The target is an alpha/beta hydrolase from Bacteroidota, a member of a large enzyme family with a shared fold; the chain shown may be only one domain of it. The structures here are modelled, and every change in binding is a prediction, not a measurement.

Target sequence: MKKTCLFLTFCLLTMLAFSQGKVEKGSIVIGKIDSVQSTILGENRKIWVHVPDGGGSQKYPVVYVLDGDGHFSSVVGMIQQLSTINGNTMCPKMIVVGIPNTDRTRDLTPTHIDADLPMMDSAFAKTSGGGENFIAFLEKELMPFIESKYPTAPYKMLIGHSFGGLAVMQTFTHHNHLFNSYI

The binder is a minibinder of 68 residues.

Starting binder sequence: MVLLIPKDKESREQIVKEFGFPKESLINLTKGLKKVFFGDDESVKVEVIEYTDDNIEKVAEKVLKKYL

The starting design lays a strand, three helices and a short second strand around a largely apolar site. In its first strand, binder M1 and L3 pack on target I183, while L4 packs on M169, F172 and Y182 and pairs with Y182 backbone to backbone. Helix 1 brings I15 to Y155 and F19 to A153 and P154. The loop residue F21 fills a pocket lined by P61, P92, M94, Y155 and M157. Helix 2 runs through the middle: S25 and N28 hydrogen-bond to the backbone of M90, L29 and L33 cover M78 and its apolar neighbors, and F37 and F38 reach H161. Y51, on the second strand, packs on F172 and N176 and hydrogen-bonds to the backbone of N180. Helix 3 sets I56, V59 and A60 against F172, and V63 and L64 against M169. L68, at the chain's end, rests on L166. This design is the first current lead, and each candidate is compared with the lead of its moment.

Consider I15F, a replacement in helix 1. Relative to the current lead, the predicted affinity for the target is neither raised nor lowered. I15 packs on target Y155, and so does F15. An aromatic ring is bulkier than isoleucine, but both are apolar, which probably explains why little changes. The lead keeps I15.

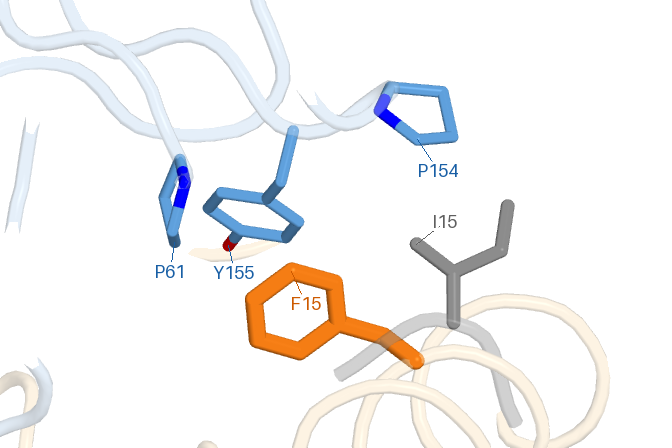
Close-up of I15F, with the old side chain in gray, the new one in orange and target residues P61, P154 and Y155 in blue. Only one of the repeated predictions is pictured each time, with dashes for its possible hydrogen bonds; the text goes by what most predictions agree on, which may be fewer bonds.

If L33W + A60M is made, binding to the target is likely to be much poorer. W33 in helix 2 still packs on V75, M78, I159 and I183, as L33 does. In helix 3, M60 trades A60's contact with F172 for one with M169, and binder L4 no longer packs on M169. Both new side chains are larger, so crowding is a plausible cause, but the pair cannot be separated. The lead stands.

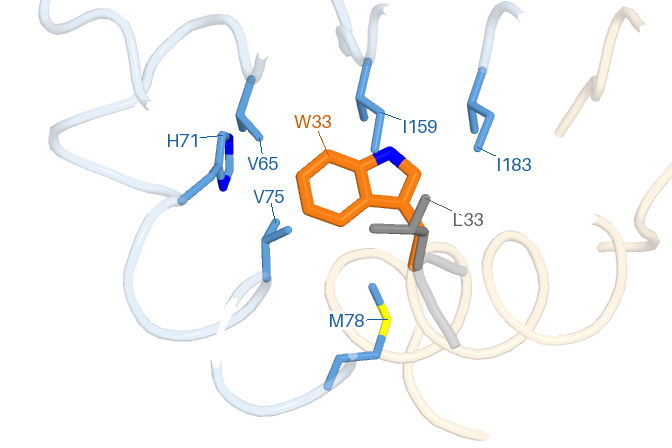
Close-up of L33W, with target residues V65, H71, V75, M78, I159 and I183.

For the L29I + L68P variant, the predicted strength of binding shrinks greatly. In helix 2, L29 packs on M78, I79, M94 and M157; I29 keeps only M157 and adds C91. At the chain's end, P68 loses the contact with L166. Y51 also exchanges its hydrogen bond to the backbone of N180 for one to N176. The lost apolar contact probably matters, though the shares of the two replacements remain unknown. Neither is kept.

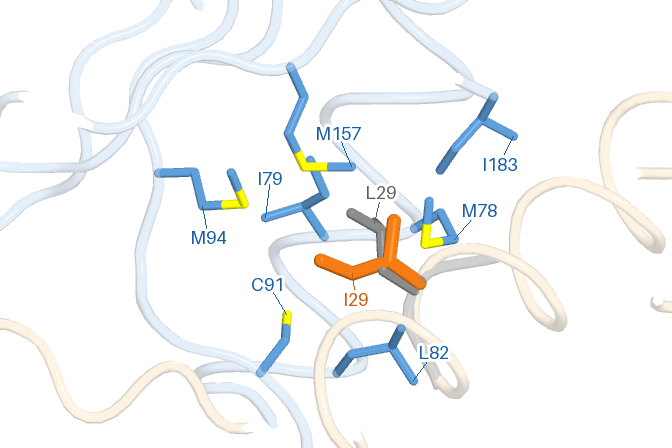
Close-up of L29I, with target residues M78, I79, L82, C91, M94, M157 and I183.

The V2Y variant is likely to bind the target about as well as the current lead. V2, on the first strand, only grazes Y182 and I183, and Y2 does no more. Elsewhere, Y51 again switches its hydrogen bond from the backbone of N180 to N176, and A60 loses T173. A side chain with so little contact probably has little influence, even when it becomes larger and aromatic. V2 stays.

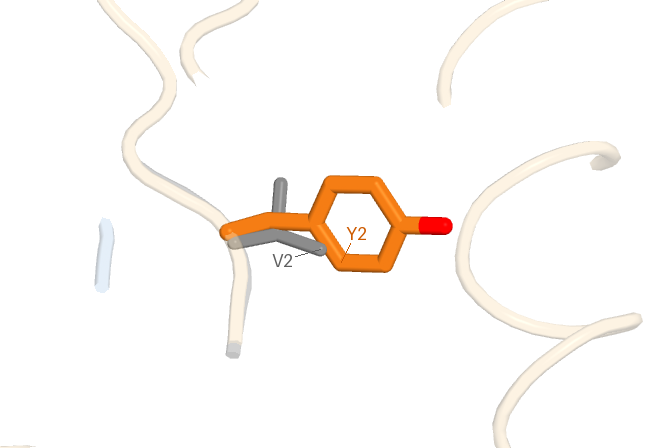
Close-up of V2Y, where no target residue is close enough to be drawn.

Consider I15V + F38Q. Relative to the current lead, the predicted affinity is neither raised nor lowered. V15 still packs on Y155. At the far end of the site, F38 packs on H161, whereas Q38 scarcely meets it. Y51 makes the same switch to N176. The preserved apolar contact at position 15 fits the small effect, and the contact at H161 may contribute little, though opposing effects within the pair could also cancel. The lead is unchanged.

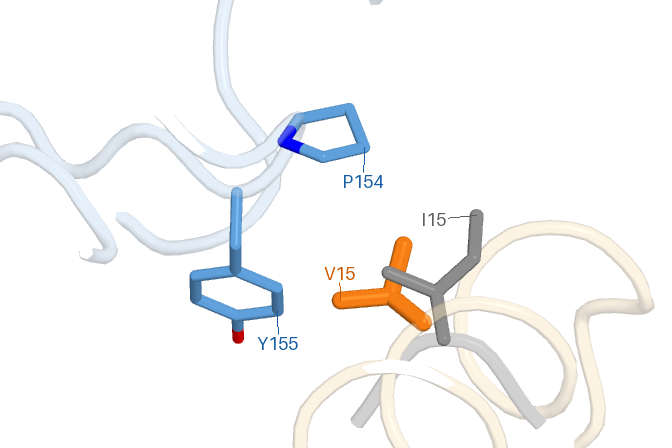
Close-up of I15V, with target residues P154 and Y155.

If S25L + I56W is made, binding to the target is likely to be poorer. S25, in helix 2, hydrogen-bonds to the backbone of M90 and packs on C91. L25 gives up that bond and packs on M90, C91 and P92 instead. In helix 3, I56 touches F172, T173 and N176, but W56 keeps only T173. L4 also loses M169, and Y51 loses N176. Leucine cannot replace serine's polar contact, a likely part of the cost, but the two replacements arrive together. The lead keeps S25 and I56.

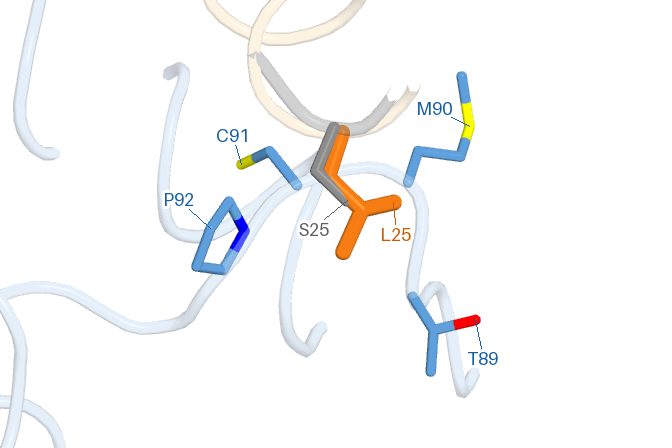
Close-up of S25L, with target residues T89, M90, C91 and P92.

For the L68K variant, the predicted strength of binding shrinks. L68 packs on L166 at the edge of the site; K68 has no lasting contact with the target. Lysine's charge suits an apolar neighbor such as L166 poorly, which probably accounts for the loss. Here the replacement stands alone, so the predicted decline belongs to position 68. L68 is retained.

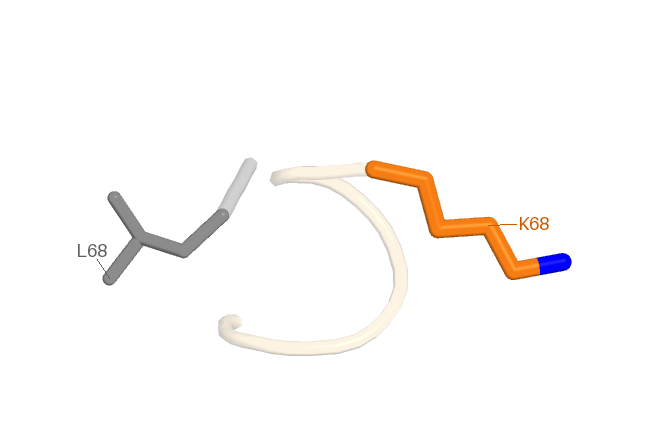
Close-up of L68K, with the old binder laid onto the new pose and no target residue close enough to be drawn.

The F19V variant is likely to bind the target more avidly than the current lead. F19, in helix 1, packs on A153 and P154; the smaller V19 packs on P61 and Y155. Y51 moves its hydrogen bond from the backbone of N180 to N176, a switch also seen in candidates that gain nothing. Valine remains apolar while taking less room, which may let this part of the helix settle better. V19 enters the current lead.

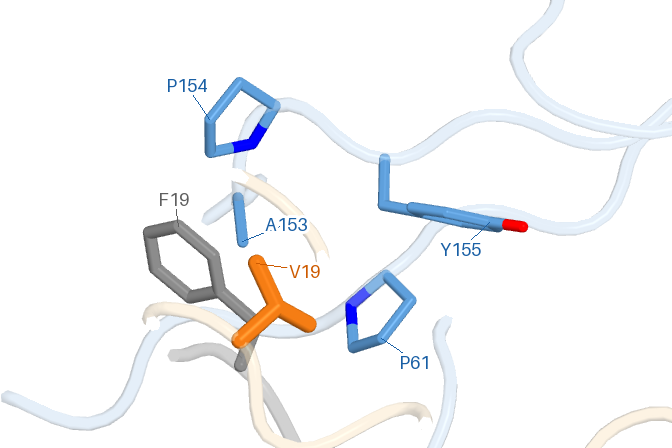
Close-up of F19V, with target residues P61, A153, P154 and Y155.

Consider L29M + G32M. Relative to the current lead, the predicted affinity is lowered. M29 keeps M94 and M157 and gains C91, but loses M78 and I79. One turn along helix 2, G32 barely meets M78, while M32 packs on M78 and L82. Nearby, L26 loses Y155, L33 loses V75 and V36 loses S74. The added bulk at position 32 may disturb its neighbors, so new contacts there need not be a net gain. The joint result assigns no separate blame, and neither replacement is carried forward.

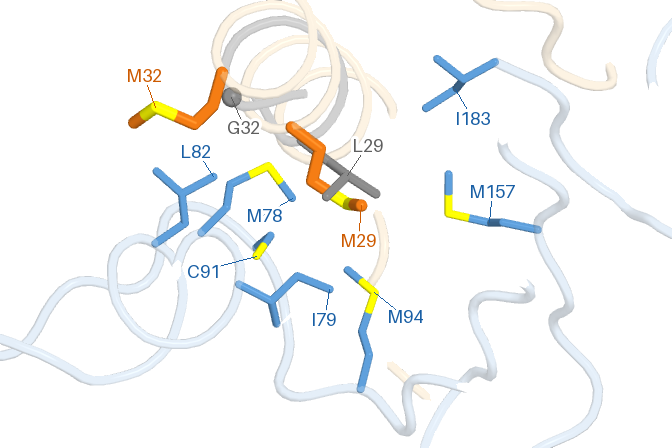
Close-up of L29M and G32M, with target residues M78, I79, L82, C91, M94, M157 and I183.

If R12Y + Y51F is made, binding to the target is likely to be better. R12, in helix 1, has no lasting target contact; Y12 packs on Y155 and N180 and hydrogen-bonds to Y155. On the second strand, F51 gives up Y51's hydrogen bond to N176 but still packs on F172 and N176. Tyrosine offers both an aromatic face and a polar group, a plausible source of the gain, though the pair shares the credit. Both replacements join V19 in the current lead.

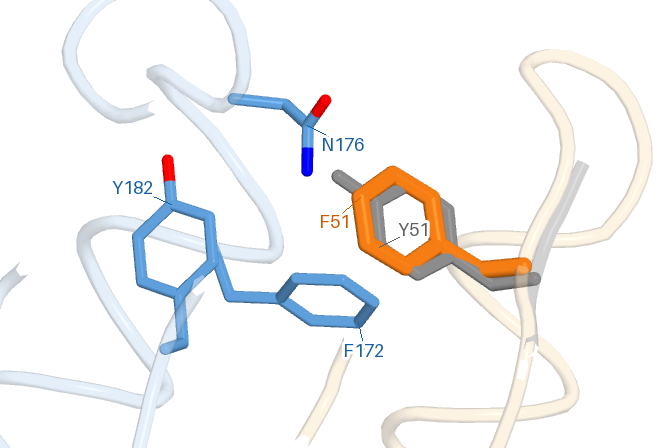
Close-up of Y51F, with target residues F172, N176 and Y182.

For the I56Q + L68I variant, the predicted strength of binding shrinks greatly. Q56 hydrogen-bonds to the backbone of F172 and T173 and packs on F172 and N176, but no longer packs on T173. I68 keeps L166 and loses G165. The new hydrogen bonds evidently do not rescue the candidate; placing a polar side chain where an apolar one sat may be costly. How much each replacement contributes is unresolved, and the lead keeps I56 and L68.

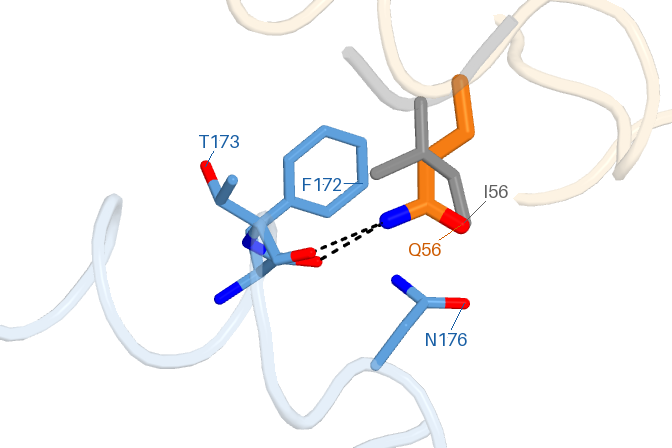
Close-up of I56Q, with target residues F172, T173 and N176.

The F21Q + L33H variant is likely to bind the target far less avidly than the current lead. F21 packs on P61, P92, M94, Y155 and M157, and Q21 holds none of them. H33 keeps M78 and I159 and gains a hydrogen bond to H161, but loses V75 and I183. S25 also loses its bond to the backbone of M90. Two polar side chains replace apolar ones, a likely reason for the fall, although it cannot be divided between them. F21 and L33 remain.

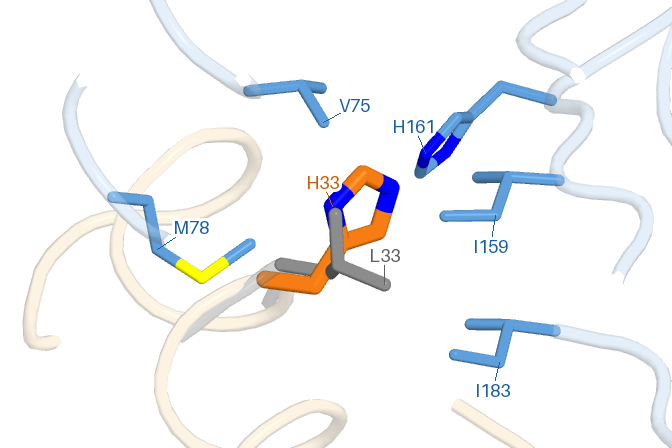
Close-up of L33H, with target residues V75, M78, I159, H161 and I183.

Consider L3F + G32L. Relative to the current lead, the predicted affinity is lowered by a wide margin. F3 extends L3's contact with I183 to M157, S181 and Y182, and L32 packs on M78 and L82. Yet M1 loses I183, L4 loses M169 and Y12 loses its hydrogen bond to Y155. The extra size probably gains local contact at the expense of the wider fit, but this pair does not show which replacement is responsible. The lead is unchanged.

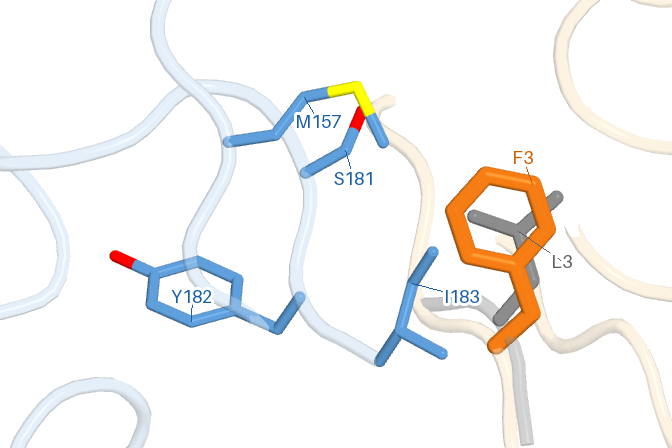
Close-up of L3F, with target residues M157, S181, Y182 and I183.

If L29F + K58M is made, binding to the target is likely to be better. F29 keeps all of L29's contacts, M78, I79, M94 and M157, and adds V63, C91, I159 and I183. In helix 3, neither K58 nor M58 has a lasting target contact. S25 stops packing on C91 but keeps its bond to the backbone of M90. The larger apolar ring probably fills the central pocket more fully, though M58 cannot be excluded as a contributor. Both replacements enter the current lead.

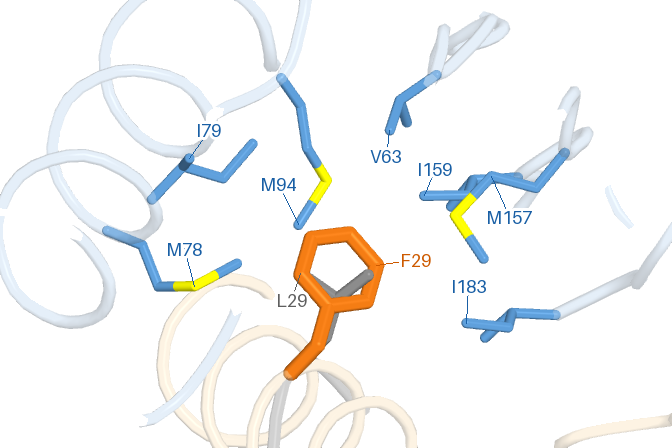
Close-up of L29F, with target residues V63, M78, I79, M94, M157, I159 and I183.

For the L3F variant, now made alone and beside F29, the predicted strength of binding shrinks greatly. F3 packs on S181 as well as I183. Meanwhile F21 loses P61, and F29 loses V63 and I159. Phenylalanine's extra bulk on the first strand seems to unsettle the central packing. With no partner replacement, the predicted loss belongs to L3F itself. L3 stays.

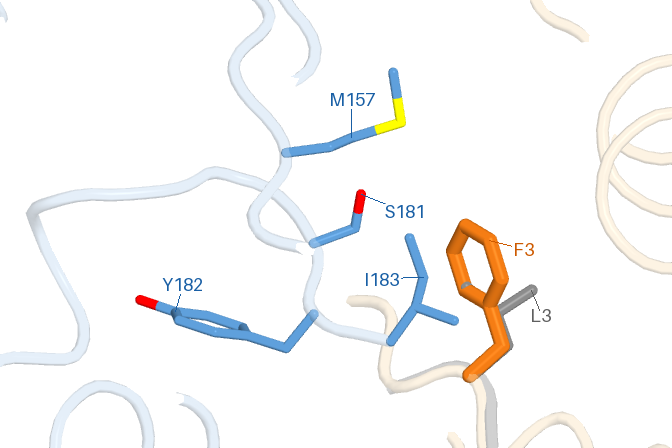
Close-up of L3F made alone, with target residues M157, S181, Y182 and I183.

The F29Y variant is likely to bind the target far less avidly than the current lead. Y29 retains M78, I79, M94, M157, I159 and I183, but loses V63 and C91. Tyrosine is nearly the same shape as phenylalanine with a hydroxyl added, so the likely cost is a polar group placed among mostly apolar residues. F29 remains.

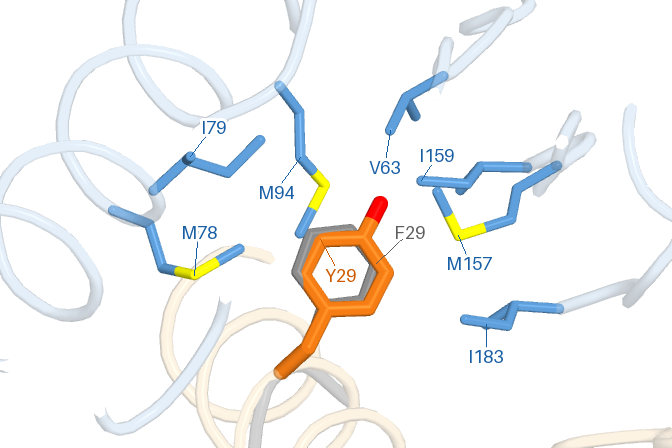
Close-up of F29Y, with target residues V63, M78, I79, M94, M157, I159 and I183.

Consider P6I. Relative to the current lead, the predicted affinity is lowered by a wide margin. P6 barely meets N180, and I6 does the same, so its own contact explains nothing. The rest of the first strand changes instead: M1 and L3 lose I183, L4 trades M169 for I183, and I5 gains F172 and a backbone-to-backbone hydrogen bond with Y182. Proline may help hold the strand in its favorable placement, but the contacts do not prove it. P6 is kept.

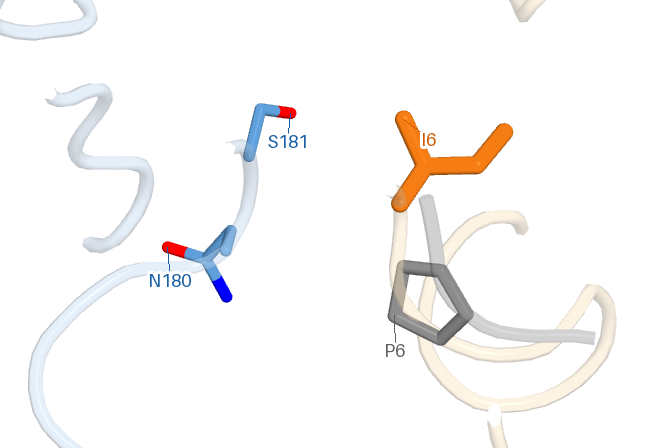
Close-up of P6I, with target residues N180 and S181.

The best design overall is therefore the lead that carries F19V, R12Y, Y51F, L29F and K58M. It is predicted to bind far better than the starting design, and its modelled interface is confident.

Final binder sequence: MVLLIPKDKESYEQIVKEVGFPKESLINFTKGLKKVFFGDDESVKVEVIEFTDDNIEMVAEKVLKKYL

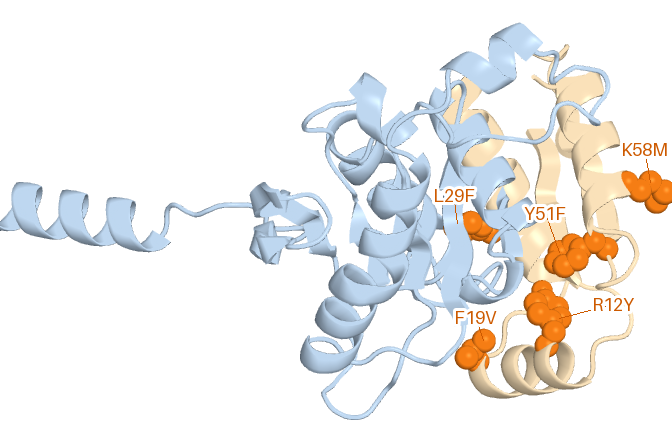
The whole final complex, with the target in pale blue, the binder in pale orange and the side chains that differ from the start as orange spheres.

What this target wants, according to the predictions, is a well-fitted apolar core with a few polar contacts around it. Position 29 is central: phenylalanine is favored among V63, M78, I79, M94, M157, I159 and I183. Tyrosine there is clearly disfavored, while isoleucine and methionine appear only in losing pairs. Leucine at 33 and phenylalanine at 21 look worth keeping, though their replacements were also tested only in pairs.

The first strand favors restraint. Leucine at 3 suits I183, and phenylalanine there costs binding even when made alone. Proline at 6 is best left in place despite its slight contact. In helix 1, valine at 19 is favored over phenylalanine, and position 15 tolerates different apolar side chains against Y155. Tyrosine at 12 and phenylalanine at 51 are favored together, with their separate shares unknown.

At the edges, position 68 favors leucine over lysine beside L166; proline and isoleucine there occur only in losing pairs. Isoleucine at 56 is the safer choice against F172, T173 and N176, since both tryptophan and glutamine accompany losses. Serine at 25 offers a hydrogen bond to the backbone of M90 that leucine cannot make, and N28, never varied, makes one too.

The predictions advise against polar groups in the central pocket, added bulk at position 3, and judging a replacement by its new contacts alone. Larger side chains at 32 also accompany losses, but never in isolation, so that caution remains provisional.